The target was a RidA family protein: MAQSIHVPGLQHTPPIPNAARVGPLLESGGIVGVDPATRQVPEDLAGQCAQMFANMRAILAAAGAEPSQVVKLTVWMVPGAGKEALDAEWLAMWPDAAQRPARQTFDGALKAPVRIQCAFTAWGGVKPHPTKVAAV

The starting binder was a nanobody, numbered sequentially along its chain: EVQLVESGGGVVQPGGSLRLSCAASGSTFKIYLMAWYRQAPGKQRELVALIKSDGTKYSADSVKGRFTISRVNAKDTVYLQMNSLRPEDTALYYCYMSVKEGGFRRAYWGQGTLVTVSS

Backbone model:
């Protein structure tokens, strides 16, 4: 059975989790640049991209996962969008060229005002917090 | 509102050095990522270097060993030290910052500062 991952403030309108895990496999749903406090997206693409990566980190953390476990990032952007901000956040998350996930970017029919969305696939177990040992 | 002001561009001979700076000013904000991009004539804008608040750095392969990005902790300022400049480094250099401002993630671009490397 899949374990559902939920992040406060990033809840979807439909009754779906932010990500799901079965064993070492972790799959995210759609991730957009919504601000978890205000539930609004930034007006410009670069702001949405920055918030989208912040939200991805929150989902990874809630799943007990790290960016190093991501195998593929799929990105959808409004047609004609420049990739400068995407590349900045991408290189900041994965600065080592030998350890980057796969990436595929599509033009997407995104629901306004969303201009960028992503989803990730990750592989690996849950990482324990360094200062705690969970009791079962 | 956040405004980015670049400076330090100019004309320099091959092998020379320049230091670009970019200062953020405006309302209350917290900077998450600072970067330098460049756009040469007829080319797409490319990332040159970035630095995050957690100390993460990246430099493009074309500039590794020659360009160094840095920041001043007490200021909202990012620098790009450009050494051993080559004619192919000629471009309009843009500052980029990703910030959290009033509960929102926002991104800002500077107007650009021109660097010309020629004899």
């Amino acid at each position: 059975m899949a374990q559902s991952i939920h992040v406060p403030g990033l809840q979807h309108t439909p009754p779906i989790p932010n990500a799901a895990r079965v064993g070492p496999l972790l799959e995210s749903g759609g991730i957009v640049g919504v601000d978890p406090a205000t539930r609004q997206v930034p007006e410009d693409l670069a702001g949405q991209c920055a918030q989208m990566f912040a939200n991805m980190r929150a989902i990874l953390a809630a799943a007990g996962a790290e960016p190093s476990q991501v195998v593929k990032l799929t990105v959808w952007m409004v047609p004609g969008a420049g990739k400068e901000a995407l590349d900045a956040e991408w290189l900041a998350m994965w600065p080592d060229a030998a350890q980057r996930p796969a990436r595929q970017t599509f033009d997407g029919a995104l629901k306004a005002p969303v201009r960028i969305q992503c989803a990730f696939t990750a592989w690996g177990g849950v990482k324990p917090h360094p200062t705690k040992v969970a009791a079962v | 509102e956040v405004q980015l002001v670049e400076s330090g561009g100019g004309v320099v001979q091959p092998g020379g050095s320049l230091r670009l700076s970019c200062a953020a000013s405006g309302s209350t904000f917290k900077i998450y990522l600072m970067a330098w991009y460049r756009q040469a004539p007829g080319k797409q804008r490319e990332l040159v270097a970035l630095i995050k608040s957690d100390g993460t750095k990246y430099s493009a392969d074309s500039v590794k060993g020659r360009f160094t990005i840095s920041r001043v902790n007490a200021k909202d300022t990012v620098y790009l030290q450009m050494n051993s400049l080559r004619p192919e480094d000629t471009a309009l250099y843009y500052c980029y910052m990703s910030v959290k401002e009033g509960g929102f993630r926002r991104a800002y671009w500077g107007q650009g500062t021109l660097v010309t490397v020629s004899s």

All structures were computer models, and every effect on binding was predicted from them rather than measured.

## Trial 1: Position 52

K52->R — predicted call: far better than the starting design. The original nanobody had no reliable placement on the target, whereas the mutant settled with R52 against target A92. The arginine also lay near target R57, another positive charge, so charge pairing did not explain the gain. Its broad guanidinium group may have offered more packing surface than lysine. The mutant became the parent sequence, the best design so far and the basis for further mutation.

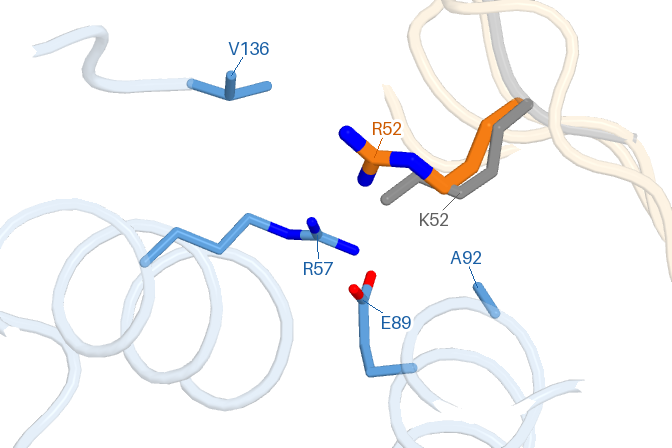
K52->R, with the old side chain in gray, the new one in orange and target R57, E89, A92 and V136 in blue. Each close-up shows one of several predicted models, with close polar atoms joined by dashes; only those that persist from model to model count as bonds in the text.

## Trial 2: Position 105

Modeling suggested that R105->Y greatly loosened binding compared with the parent sequence. Binder R105 had rested on target A50 and Q51 and formed a hydrogen bond to Q51. With tyrosine, no dependable binding geometry emerged. The rigid ring may have fitted these surroundings less easily than the flexible arginine, which was retained.

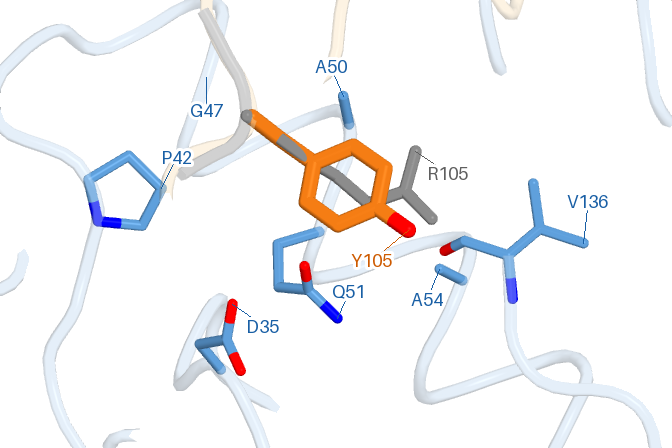
R105->Y laid onto the parent's pose, near target G47, A50 and Q51.

## Trial 3: Glutamine at 52

Relative to the parent sequence, R52->Q weakened the predicted association. Glutamine removed the like charge near target R57, kept the packing on target A92 and added a hydrogen bond to that residue's backbone. These local changes looked favorable and did not account for the result. Elsewhere, however, binder Y58 lost its contact with target P95, which may have outweighed them. R52 stayed.

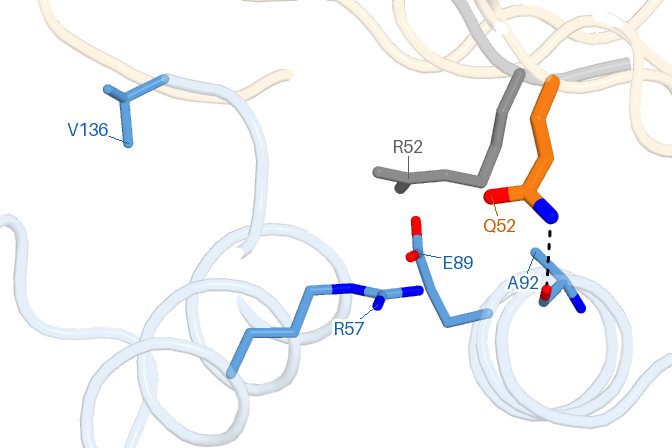
R52->Q beside target R57, E89 and A92.

## Trial 4: Position 32

For Y32->H, the predicted call was better. The CDR1 tyrosine had lain against target A50 and V136, while the smaller histidine made no persistent contact. The lost packing offered no direct explanation, although the larger ring may have crowded this part of the interface. H32 joined R52 in the parent sequence.

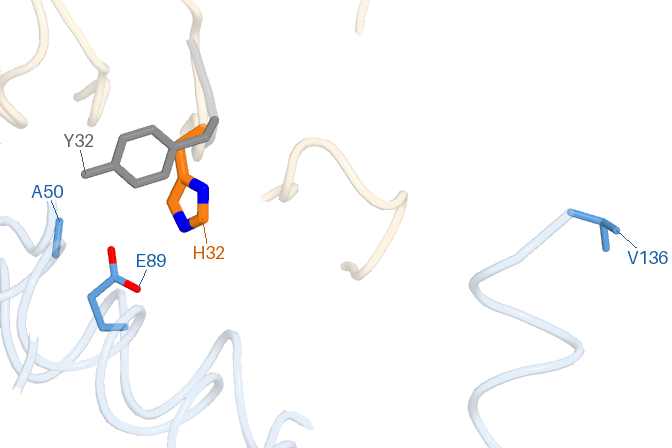
Y32->H with target A50, E89 and V136.

## Trial 5: Position 58

The models indicated that Y58->M left binding far looser than in the parent sequence. Binder Y58, in CDR2, had covered target L91 and P95, a nonpolar patch where a helix gives way to a loop. The methionine variant could not be placed with confidence, suggesting that a flexible hydrophobic chain was a poor substitute for a flat ring. Y58 was kept.

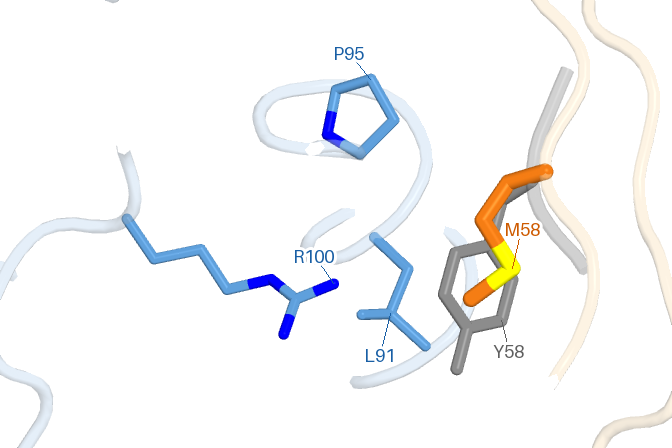
Y58->M superimposed on the parent's pose, with target L91, P95 and R100.

## Trial 6: Position 96

Against the parent sequence, Y96->A was predicted to weaken the association sharply. Binder Y96, at the base of CDR3, had touched target A85, and cutting it back to a methyl group left no well-defined complex. The ring may have filled space opposite the small target residue or supported the binder's own loop. The mutation was discarded.

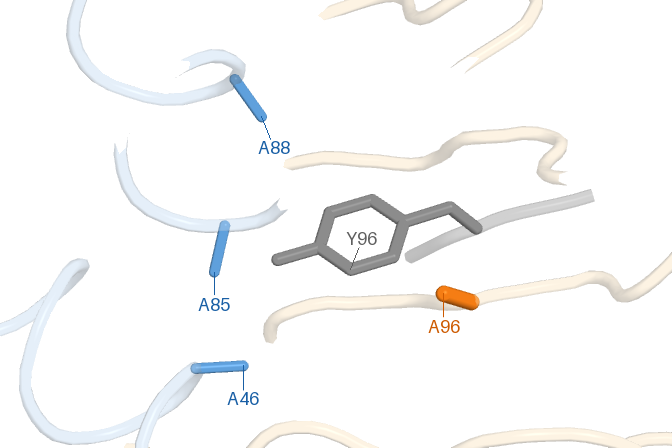
Y96->A opposite target A46, A85 and A88.

## Trial 7: Position 105 revisited

R105->Y — predicted call: better than the parent sequence. Tyrosine lay along target G47, A50 and Q51 as arginine had, though without the hydrogen bond to Q51. Meanwhile, binder H32 gained packing and a hydrogen bond with target E89, and binder R52 lost contact with target A92.

The same mutation had fared badly in trial 2, and the two backgrounds differed only at binder position 32. Since Y32 had also touched target A50, two tyrosines may have competed for the same space. With histidine at 32, the new ring presumably had room on the shallow helical surface formed by glycine and alanine. Y105 was carried forward.

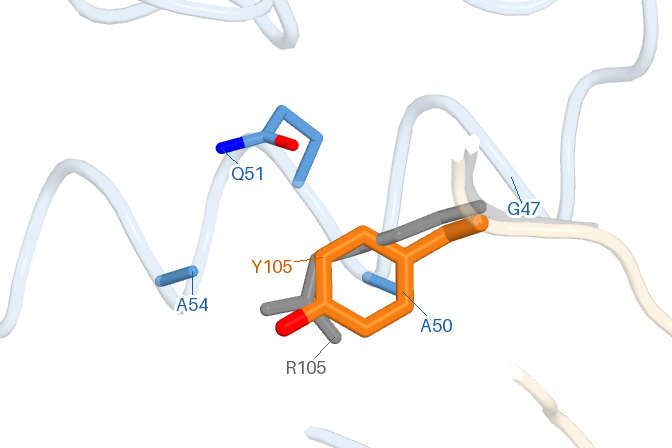
R105->Y alongside target G47, A50, Q51 and A54.

## Trial 8: Positions 58 and 107

Modeling suggested that Y58->K together with A107->W greatly loosened binding versus the parent sequence. Binder Y58 had rested on target L91 and P95, while binder A107 had only grazed target D44 and A46. The double mutant found no convincing orientation. A charge on the nonpolar patch or a bulky indole at 107 could have been responsible, but the trial did not separate them. Neither was kept.

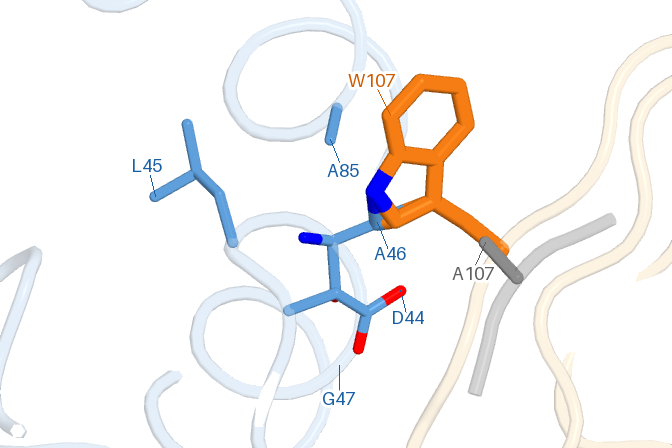
A107->W near target D44, A46 and A85.

## Trial 9: Positions 52 and 58

Relative to the parent sequence, R52->S with Y58->L strongly weakened the computed association. Beforehand, binder R52 had been close to target R57, and binder Y58 had packed against target L91 and P95. Afterward, the binder's position was uncertain. Loss of the ring was a plausible cause, given trial 5, but shortening residue 52 may also have mattered. Both mutations were dropped.

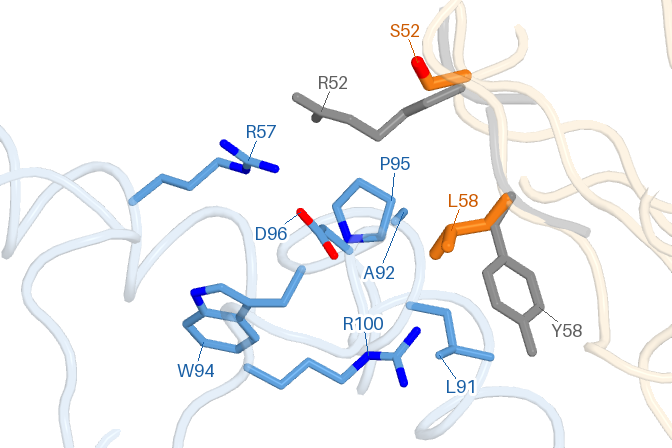
R52->S and Y58->L laid onto the parent's pose, with target R57, L91, A92 and P95.

## Trial 10: Position 33

For L33->Y, the predicted call was far worse. Binder L33 had sat against A88 on a target helix, and the mutant gave no trustworthy complex. An alanine lets a partner approach the helix closely, so there was probably too little room for the longer tyrosine. The parent sequence was unchanged.

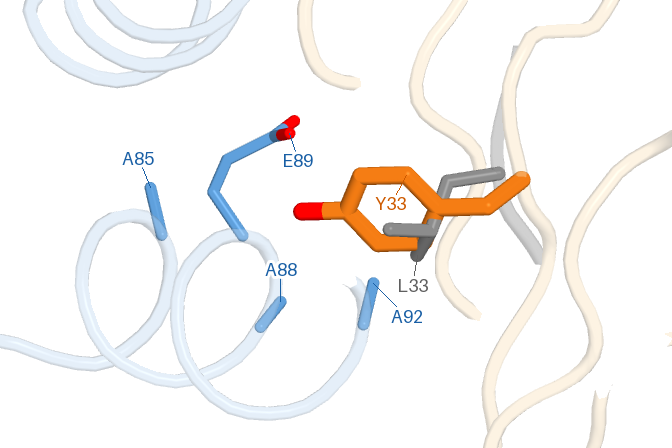
L33->Y superimposed on the parent's pose, facing target A85, A88, E89 and A92.

## Trial 11: Serine at 96

The models suggested that Y96->S made binding much looser than in the parent sequence. Here binder Y96 had only brushed target A46, A85 and A88, yet its replacement left the nanobody without a reliable placement. Such light contacts hardly explained so large a loss. With alanine and serine faring alike, a structural role for the ring seemed plausible, and Y96 remained.

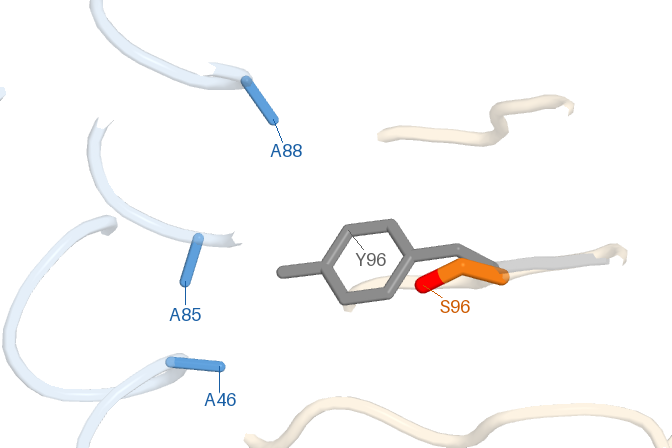
Y96->S with target A46, A85 and A88.

## Trial 12: Tryptophan at 33

Compared with the parent sequence, L33->W greatly weakened the predicted association. Leucine's packing against target A88 gave way to an ill-defined complex. Both large aromatic replacements had now had this effect, supporting the inference that space at binder position 33 was limited. L33 was retained.

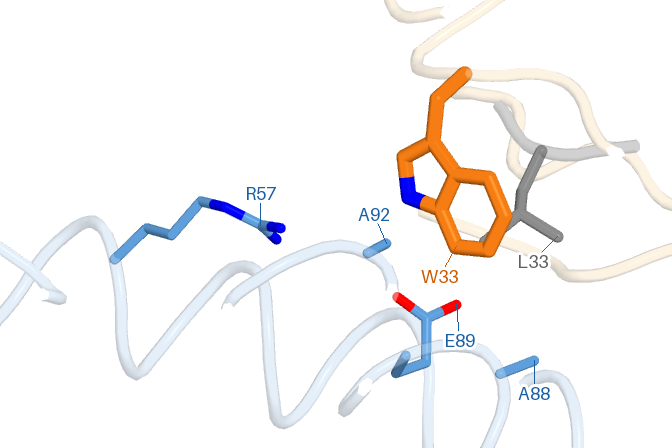
L33->W near target R57, A88, E89 and A92.

## Trial 13: Position 50

L50->I — predicted call: far worse. Binder L50 had spanned target A88, L91 and A92, whereas isoleucine reached only A88 and L91. Binder T56 also lost contact with target P95, and new packing of binder R52 on target A92 and binder F104 on target V41 did not compensate. The isomers are similarly hydrophobic, but isoleucine branches nearer the backbone, so shape was the likely cause. L50 stayed.

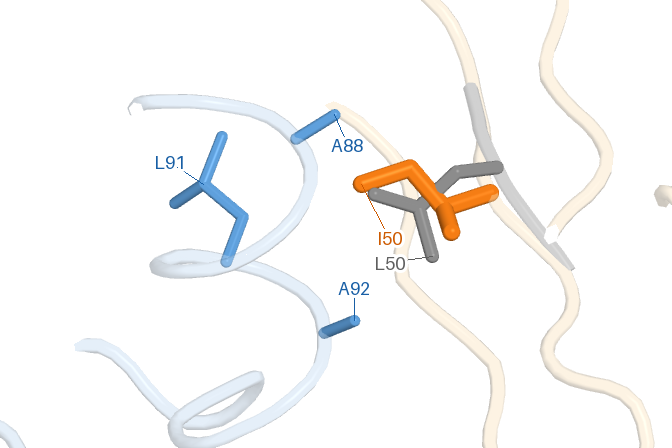
L50->I against target A88, L91 and A92.

## Trial 14: Positions 104 and 105

The modeled complex suggested that F104->M with Y105->F tightened binding versus the parent sequence. Binder F104 had made no lasting contact, but methionine lay against target loop residues D35, V41 and P42. Binder F105 preserved the packing on target G47, A50 and Q51 without tyrosine's hydroxyl. A flexible chain may have followed the loop better, and a less polar ring may have suited the helix, but neither mutation was tested alone. Both entered the parent sequence.

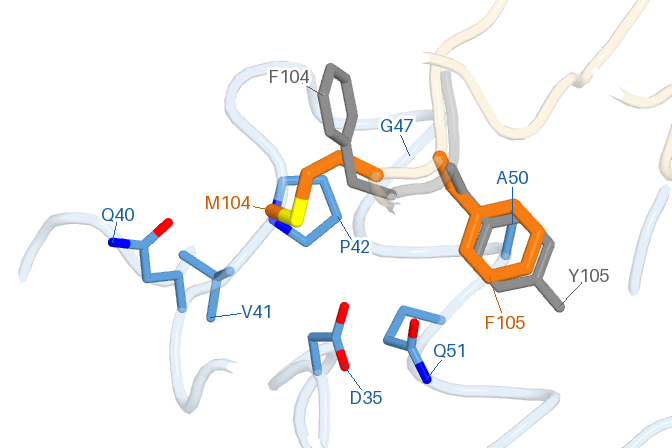
F104->M and Y105->F with target D35, V41, P42, G47, A50 and Q51.

## Trial 15: Position 54

Relative to the parent sequence, D54->F weakened the modeled association. Neither side chain at this CDR2 position engaged the target consistently, so the contacts did not explain the decline. Aspartate often stabilizes turns and may have helped shape the binder's loop. D54 was kept.

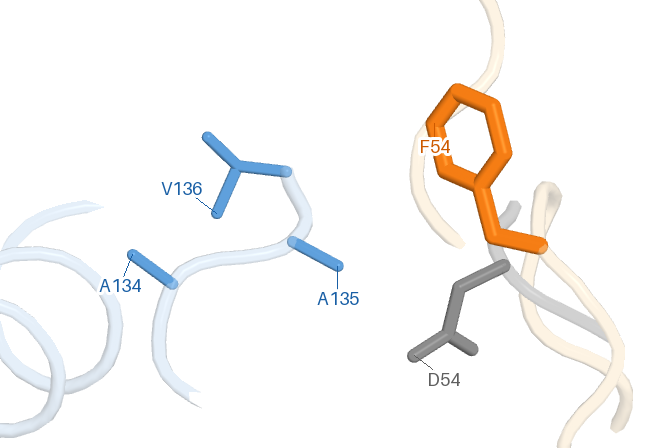
D54->F with target A134, A135 and V136.

## Trial 16: Arginine at 58

For Y58->R, the predicted call was far worse. The binder shifted, and residue 58 met target E84, D87 and A88 in place of L91 and P95. Binder L47 gained contact with target E84, and binder L50 with E84 and A85. In exchange, binder H32 and L33 lost their packing on target E89 and A88, respectively, and binder Y37 lost its hydrogen bond to the target E84 backbone. Arginine may have favored the acidic residues over the nonpolar patch, disturbing the wider fit. The mutation was rejected.

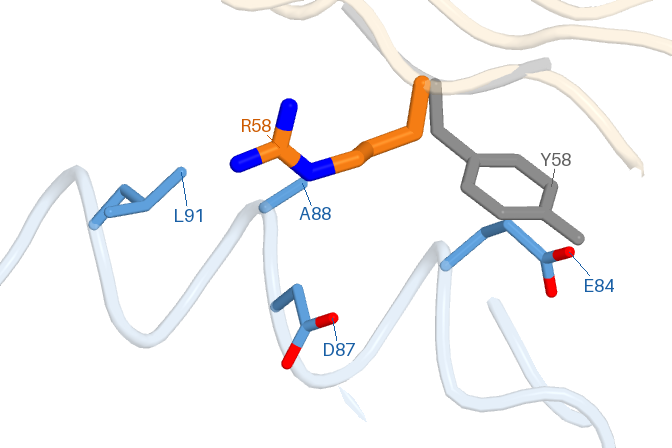
Y58->R with the old binder laid onto the new pose, near target E84, D87, A88 and L91.

## The resulting design

The best design came from trial 14. It carried Y32->H, K52->R, F104->M and R105->F, had a confidently modeled interface and was predicted to bind far better than the starting nanobody.

Its sequence was: EVQLVESGGGVVQPGGSLRLSCAASGSTFKIHLMAWYRQAPGKQRELVALIRSDGTKYSADSVKGRFTISRVNAKDTVYLQMNSLRPEDTALYYCYMSVKEGGMFRAYWGQGTLVTVSS

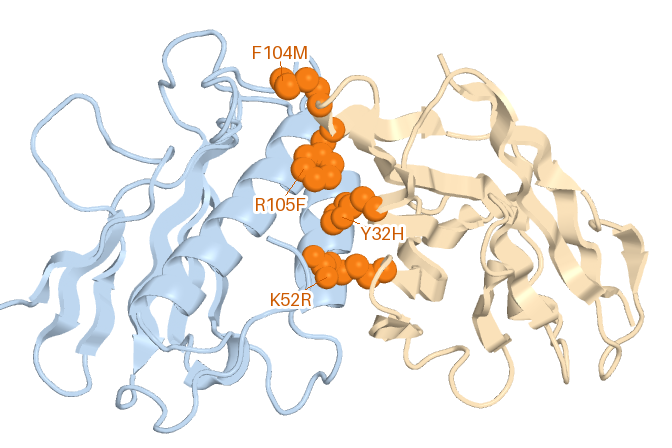
The final complex, with the target in pale blue, the binder in pale orange and the side chains that differ from the start as orange spheres.

## What the predictions favored

The predictions favored closely fitted nonpolar side chains along the target helix bearing A88, L91 and A92, supplied by binder L33, L47 and L50. They also favored tyrosine at binder position 58, over target L91 and P95, and at 96, near target A85. On the target's G47, A50 and Q51 surface, an aromatic residue at binder position 105 was preferred once residue 32 was histidine, and the best combination paired F105 with a flexible M104 against the nearby target loop.

Hydrogen bonds accompanied this packing, from binder H32 to target E89, from binder Y37 to the target E84 backbone, and from the binder A107 backbone to target D44. Binder W109 also rested on target E84, although it, Y37 and L47 were never varied. Arginine was preferred at binder position 52 despite the neighboring positive charge, and aspartate over phenylalanine at 54.

The models argued against large aromatics at binder position 33, isoleucine at 50, nonaromatic replacements at 58, small residues at 96, and tyrosines at both 32 and 105.